# Mutating an antibody Fv against elongation factor Tu

The binder covered a patch of strands and adjoining loops on elongation factor Tu from Paenibacillaceae, where exposed hydrophobic side chains lay among charged ones. The sequence used may represent a single domain.

Target: MFELEVKDVFKITGRGYVIAGEITESGAILRNGDTLVNKEDREQKIEVNSIEMLNYGSASRKLNHIGFLTDISDEAAKALVGKRLCKK

Starting Fv: VH: DVQLKQSGSSLVQPSQSLSVTCTVSGFSLTEYAIHWVRQSPGKGLEWLGVITRGGRTDYNAAFISRLSITKDNSKSQVFFKMNSLQARDTAIYYCARDGPPPSARDTMEYWGQGTSVTVSS VL: DIQVTQTPSSLSASLGGKVTITCKTSQDVLKYLAWYQHKPGKGPRLLIHYASTLQPGIPSRFSGSGSGRDYSFSISNLEPEDIATYYCLQYNNLATFGGGTKLEIK

Predicted complex (target, then binder):
Amino acid sequence: MFELEVKDVFKITGRGYVIAGEITESGAILRNGDTLVNKEDREQKIEVNSIEMLNYGSASRKLNHIGFLTDISDEAAKALVGKRLCKK
Amino acid sequence: DVQLKQSGSSLVQPSQSLSVTCTVSGFSLTEYAIHWVRQSPGKGLEWLGVITRGGRTDYNAAFISRLSITKDNSKSQVFFKMNSLQARDTAIYYCARDGPPPSARDTMEYWGQGTSVTVSS
Amino acid sequence: DIQVTQTPSSLSASLGGKVTITCKTSQDVLKYLAWYQHKPGKGPRLLIHYASTLQPGIPSRFSGSGSGRDYSFSISNLEPEDIATYYCLQYNNLATFGGGTKLEIK
Repeated sequence: MFELEVKDVFKITGRGYVIAGEITESGAILRNGDTLVNKEDREQKIEVNSIEMLNYGSASRKLNHIGFLTDISDEAAKALVGKRLCKK
Repeated sequence: DVQLKQSGSSLVQPSQSLSVTCTVSGFSLTEYAIHWVRQSPGKGLEWLGVITRGGRTDYNAAFISRLSITKDNSKSQVFFKMNSLQARDTAIYYCARDGPPPSARDTMEYWGQGTSVTVSS
Repeated sequence: DIQVTQTPSSLSASLGGKVTITCKTSQDVLKYLAWYQHKPGKGPRLLIHYASTLQPGIPSRFSGSGSGRDYSFSISNLEPEDIATYYCLQYNNLATFGGGTKLEIK
């Protein structure tokens, strides 16, 4: 199982949002084209359009952190902060 | 062949509206976002807004009150409308295709030919 | 919104020389910064995306670098065809062009 805890979201113009977070379960590999499910709302599916490895400004690069691009609304993206997303 | 073909030049009276149609070929509007950019003598290049492949729009805050971008995926057309034009809106208006999915790293590479718009003083 | 300050606004250089243009952003743009060449009568030409990635077909004498809020663009071995106005573009949150740099070659 793969699980990610969403820590932040970043809008990318024309593309939607990068969902950034900490990998909390790494039994499966996240890939472009995967679908993640919100553990708190299992009908909410989040498409992984592109995996992005981003630096967080001047802070040191955090281990076990990953980002991915998804095409969702501003409201949906903001609601994901603090949520856990998973795939089997 | 990727192409973006824009409707022709316009002479617009003050306070009237501008409409420009961008017709695309060689790619689908269901796969790529389309941006609008203008070039003016006073400000150089200015980004105006974008319509995403899913139909959501984002606008430059300075234009949001008078700008509307829509599209028809089946006709491969994007429609740009700007209201309440004044002399400072005299510019060349461009549509441009966003970078190829899936990566967020790419940006506008393919541009329309431009539409010259003159607002009479 | 993200402000972009591009310097210098104009410059003049000799053939075969090197020039450097900088863009500073009001906040970190996560390397979502591009460089365009714009000549009269033509649409903008994308040279570099993601701060430093050269577009296919663009000569290696064009280069870009930077991260965070500070980005630079250089042209070495200047040729007459390089006479143009150059713009940076941040495309992290909405999009913002720099004010442009008009390059003349003497």

Numbering runs sequentially along each chain shown, and binder residues are marked heavy or light. All structures and outcomes were computed, and none was checked by experiment.

At the start, heavy Ala33, Trp47, Val50 and Thr52 cradled the target's Thr13–Gly14 turn. CDR-H3 engaged target Arg15, Ser50 and Glu52, CDR-H2 formed salt bridges with target Lys11 and Asp71, and CDR-L1 lay against target Phe10 and Ile12.

## 1. Heavy Gly99→Ser + heavy Pro102→Ile

The predicted effect of these CDR-H3 mutations was negative, and the starting design remained the running best. The backbones of heavy Gly99 and Pro102 had hydrogen-bonded to target Arg15 and Ser50, respectively. The variant could not be placed reliably, perhaps because the loop depended on the unusual backbone geometry of glycine or proline.

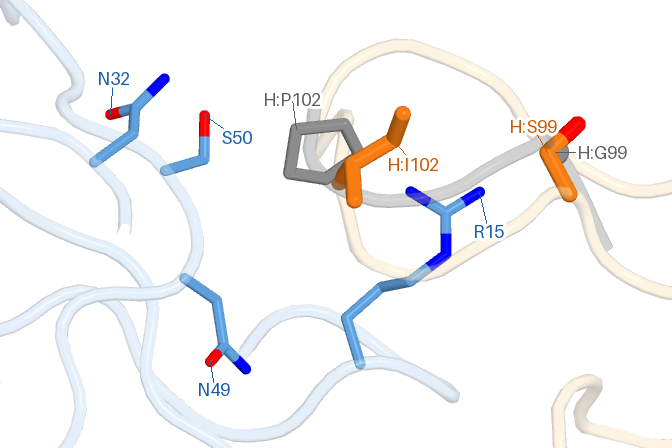
Heavy Gly99→Ser + heavy Pro102→Ile, with old side chains gray, new ones orange, and target Arg15, Asn49 and Ser50 blue. Dashes in these pictures mark polar contacts in a single prediction; some don't hold up in repeat predictions, and the text doesn't count them.

## 2. Heavy Pro100→Trp + heavy Pro102→His

Exchanging both prolines for aromatic residues weakened the modelled interaction. Heavy Pro100 had only grazed target Arg15, while heavy Pro102 had rested on target Ser50. No trustworthy pose emerged, so added bulk and lost rigidity both remained possible causes.

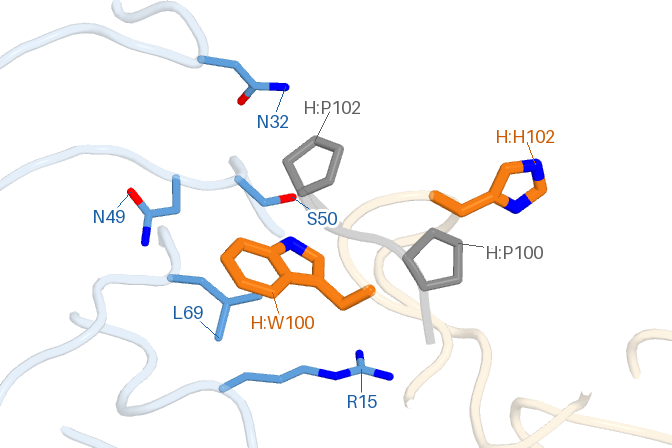
Heavy Pro100→Trp + heavy Pro102→His near target Arg15, Asn49 and Ser50.

## 3. Light Asp28→Gly

This mutation left the modelled interaction essentially unchanged and was not kept. In CDR-L1, the aspartate had brushed target Gly57, and glycine made no lasting contact. The side chain apparently contributed little at this stage.

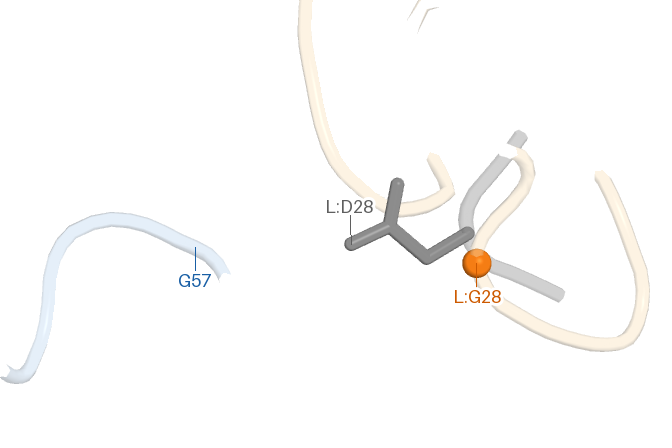
Light Asp28→Gly beside target Gly57.

## 4. Heavy Ala104→Glu + light Leu94→Asp

Together, these mutations had a negative predicted effect. Heavy Ala104 had touched target Leu69 and bonded through its backbone to target Glu52, while the light Leu94 backbone had bonded to target Thr13. The new pose was uncertain. A carboxylate would plausibly fit poorly between a leucine and another acid, but either mutation could have been responsible.

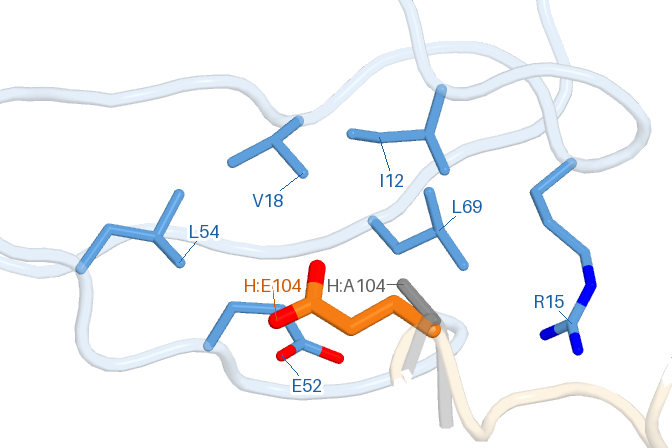
Heavy Ala104→Glu, laid onto the earlier pose, among target Ile12, Arg15, Glu52 and Leu69.

## 5. Heavy Asp106→Asn

The predicted effect was neutral, and aspartate stayed. Both residues hydrogen-bonded to target Arg15 through their backbone, which may explain why the charge was dispensable. New contacts elsewhere, heavy Ala104 with target Ile12 and light Tyr91 with target Thr13, brought no clear benefit.

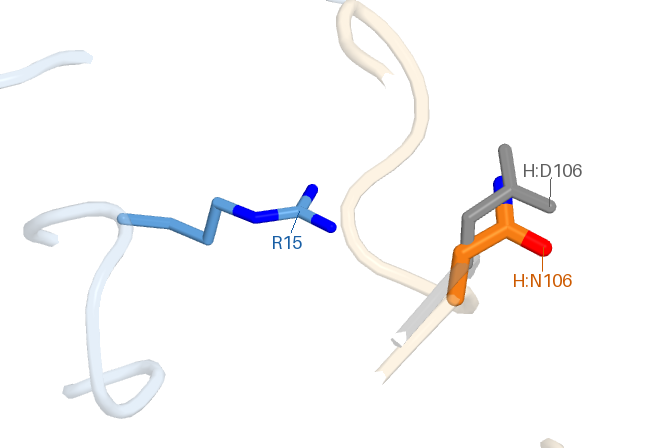
Heavy Asp106→Asn next to target Arg15.

## 6. Heavy Gly54→Arg + light Asn92→Ile

The modelled interaction became much stronger, making this variant the running best. Both original residues had scarcely reached the target. Heavy Arg54 in CDR-H2 now formed a salt bridge with target Asp71, and light Ile92 in CDR-L3 settled against target Phe10 and Ile12. Heavy His35 also gained contact with target Thr13, although CDR-H3 lost some packing.

Each mutation suited its surroundings, one pairing opposite charges and the other covering nonpolar surface, but their shares of the gain could not be separated.

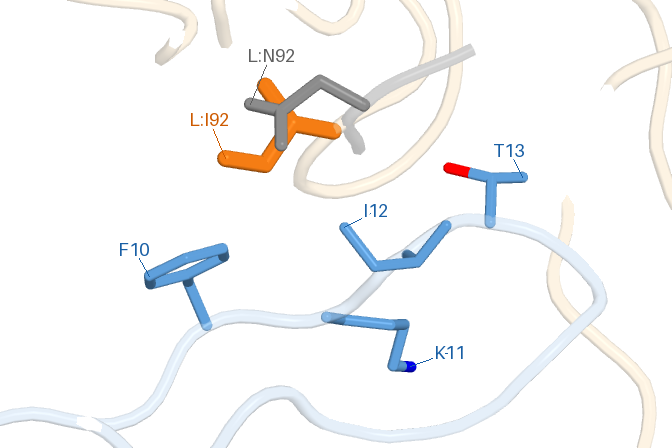
Light Asn92→Ile with target Phe10, Lys11, Ile12 and Thr13.

## 7. Light Tyr91→Thr

This mutation had a positive predicted effect and was carried forward. Threonine kept the backbone hydrogen bonds that tyrosine had made to target Thr13. Around it, light Tyr32 gained a hydrogen bond to target Glu52, the light Asn93 backbone bonded to target Thr13, and heavy Asp98 regained packing against target Arg15. The smaller side chain may have let neighbouring loops seat more closely.

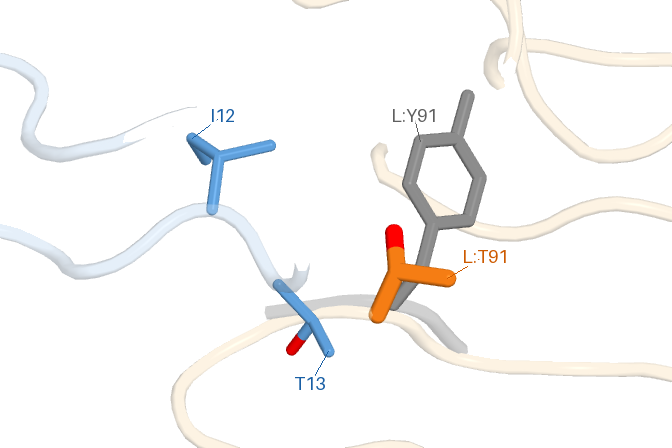
Light Tyr91→Thr beside target Ile12 and Thr13.

## 8. Heavy Thr107→Asn + light Leu30→Val

With this pair the modelled interaction grew stronger, and both mutations joined the running best. Light Leu30 had lain against target Phe10 and Tyr56, whereas the shorter valine met target Leu54 and Tyr56, still a hydrophobic match. Heavy position 107 went from no stable contact to skimming target Arg15.

Light Asn93 gained a bond to the target Lys11 backbone, while heavy Gly99 and Ala104 lost backbone bonds. These mixed changes did not clearly explain the gain.

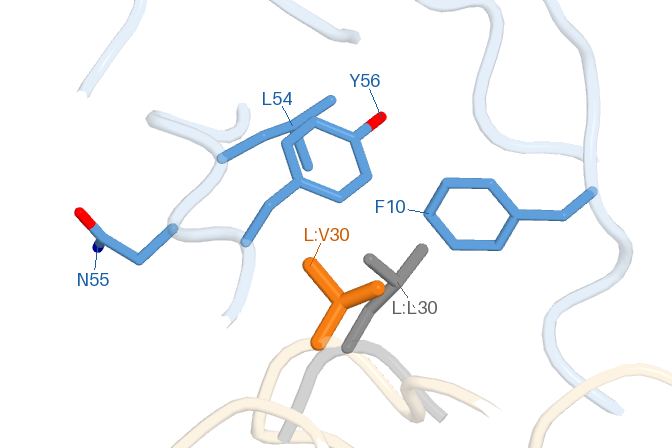
Light Leu30→Val among target Phe10, Leu54, Asn55 and Tyr56.

## 9. Heavy Asp58→Tyr + light Asp28→Trp

The predicted effect of replacing both aspartates was negative. Heavy Tyr58 removed a like-charge approach to target Asp74 and hydrogen-bonded to it, but gave up the salt bridge with target Lys11. Light Trp28 still touched target Tyr56 but lost the bond to the target Gly57 backbone. Aromatic packing seemingly did not repay the lost polar contacts.

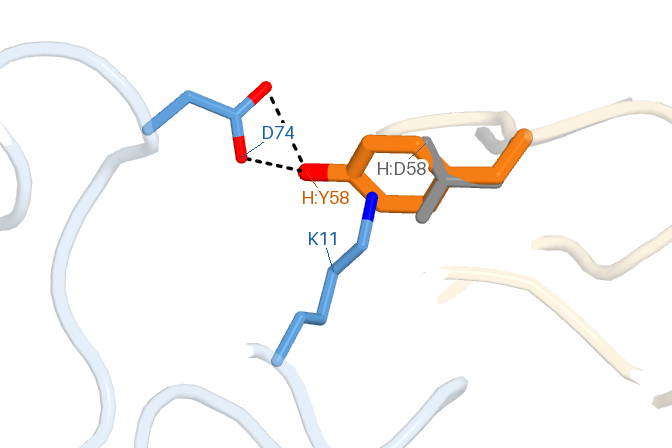
Heavy Asp58→Tyr with target Lys11 and Asp74.

## 10. Heavy Ser103→Val + light Asp28→Arg

This variant weakened the modelled interaction. Heavy Val103 preserved the backbone bond to target Arg15, though neighbouring heavy Pro102 lost contact with target Asn49. Light Arg28 bonded to the target Tyr56 backbone, replacing aspartate's packing there and its bond to target Gly57. Either a branched residue in CDR-H3 or the altered CDR-L1 contacts could have been the cost.

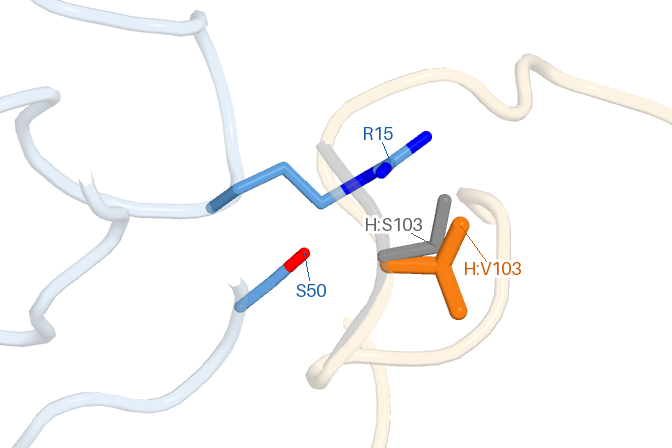
Heavy Ser103→Val near target Arg15 and Ser50.

## 11. Heavy Ser103→Asp + heavy Asn107→Asp

Adding these aspartates had a negative predicted effect. Heavy position 103 kept its backbone bond to target Arg15, and heavy position 107 stayed at that arginine's fringe, so the contacts offered no explanation. Neither acid formed a salt bridge, and crowding charge near heavy Asp98 and Asp106 may have been unfavourable.

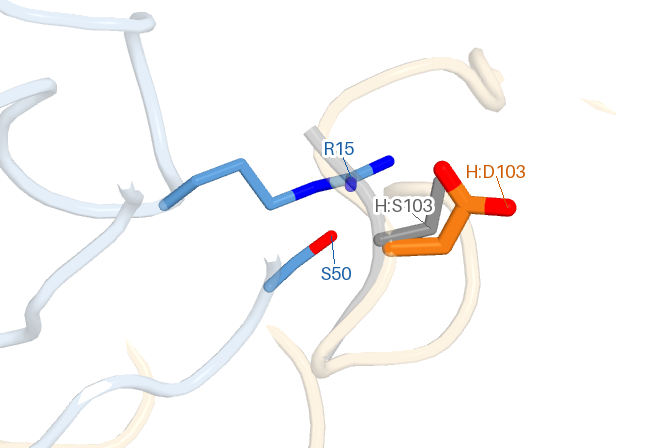
Heavy Ser103→Asp near target Arg15 and Ser50.

## 12. Light Ile92→Gln

The modelled interaction became much weaker. Glutamine still touched target Phe10 and even added a hydrogen bond to the target Lys11 backbone. CDR-H3 gained some contacts, while heavy His35 left target Thr13 and heavy Pro102 left target Asn49. As a lone mutation, this suggested that a nonpolar side chain beside target Phe10 was worth more than extra hydrogen bonds.

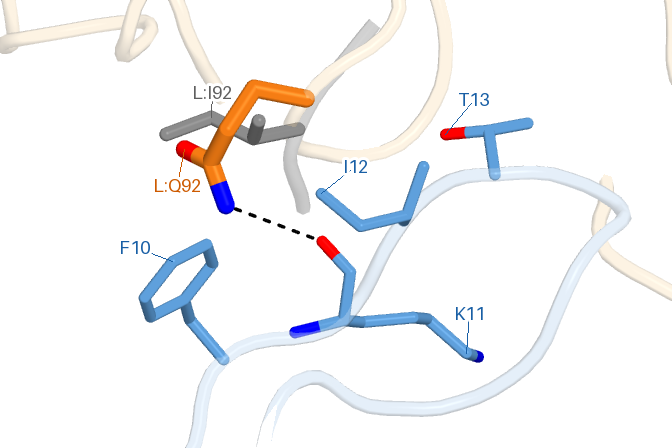
Light Ile92→Gln with target Phe10, Lys11, Ile12 and Thr13.

## 13. Heavy Pro102→Val + heavy Arg105→Leu

A strongly negative predicted effect followed these mutations. Heavy Arg105 had formed a salt bridge with target Glu52, which the uncharged leucine hardly reached. Heavy Val102 traded proline's packing on target Asn49 for a backbone bond to target Ser50. The lost charge pair was a likely cause, although removing proline may also have loosened the loop.

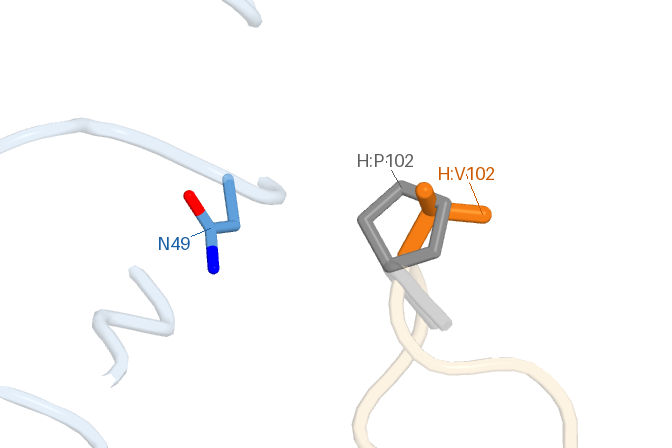
Heavy Pro102→Val beside target Asn49.

## 14. Heavy Arg56→Lys + light Lys31→Gly

This pair strengthened the modelled interaction and became the running best. The mutated sites did not show why: heavy Lys56 lost arginine's salt bridge with target Asp71, and light position 31 only grazed target Asn55 before and after.

The benefit may have been indirect. Heavy Ala104 recovered its packing on target Ile12 and its backbone bond to target Glu52, and heavy Arg105 reached the target Ile51 backbone.

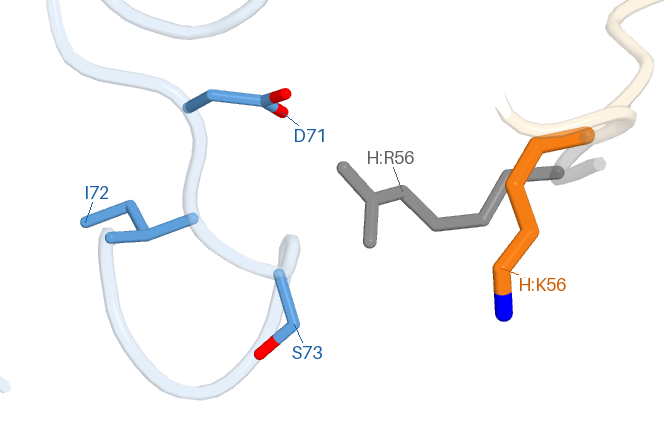
Heavy Arg56→Lys near target Asp71, Ile72 and Ser73.

## 15. Light Tyr32→Lys

The predicted effect was negative, so tyrosine stayed. It had covered target Ile12 and hydrogen-bonded to target Glu52. Lysine made only slight contact with the isoleucine and no salt bridge with the glutamate, and heavy Arg105 lost contacts nearby. The site appeared to prefer a ring with a polar tip over a flexible charge.

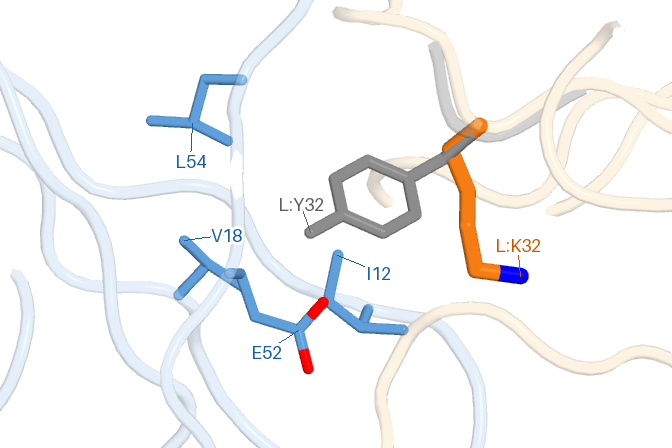
Light Tyr32→Lys among target Ile12, Val18, Glu52 and Leu54.

## The final design

Variant 14 was the overall best, with a much stronger modelled interaction than the start and a confidently predicted interface. It carried heavy Gly54→Arg + Arg56→Lys + Thr107→Asn and light Leu30→Val + Lys31→Gly + Tyr91→Thr + Asn92→Ile.

Final Fv: VH: DVQLKQSGSSLVQPSQSLSVTCTVSGFSLTEYAIHWVRQSPGKGLEWLGVITRRGKTDYNAAFISRLSITKDNSKSQVFFKMNSLQARDTAIYYCARDGPPPSARDNMEYWGQGTSVTVSS VL: DIQVTQTPSSLSASLGGKVTITCKTSQDVVGYLAWYQHKPGKGPRLLIHYASTLQPGIPSRFSGSGSGRDYSFSISNLEPEDIATYYCLQTINLATFGGGTKLEIK

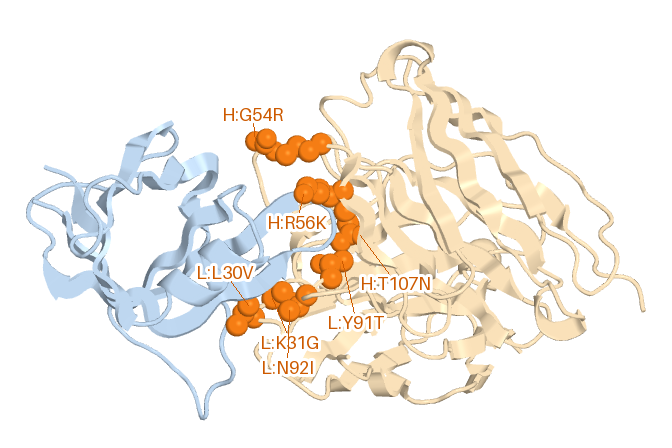
The final complex, with the target pale blue, the binder pale orange and side chains that differ from the start as orange spheres.

## What this target wants

The predictions favoured nonpolar cover over target Phe10, Ile12 and Leu54, supplied by light Ile92, Tyr32 and Val30, with a small heavy Ala104 alongside. Single mutations supported light Ile92 and Tyr32 most directly. The target's Thr13–Gly14 turn was held by heavy-chain packing and CDR-L3 backbone bonds, with threonine preferred over tyrosine at light 91.

The favoured design also paired charges: heavy Asp58 with target Lys11, heavy Asp98 with target Arg15, heavy Arg105 with target Glu52, and heavy Arg53 and Arg54 with target Asp71. Heavy Arg56 was dispensable in that setting.

The predictions argued against a polar amide at light 92 and lysine at light 32. On the less certain evidence of paired mutations, they also disfavoured replacing the prolines at heavy 100 and 102, adding acids to CDR-H3, and giving up the salt bridges to target Lys11 or Glu52.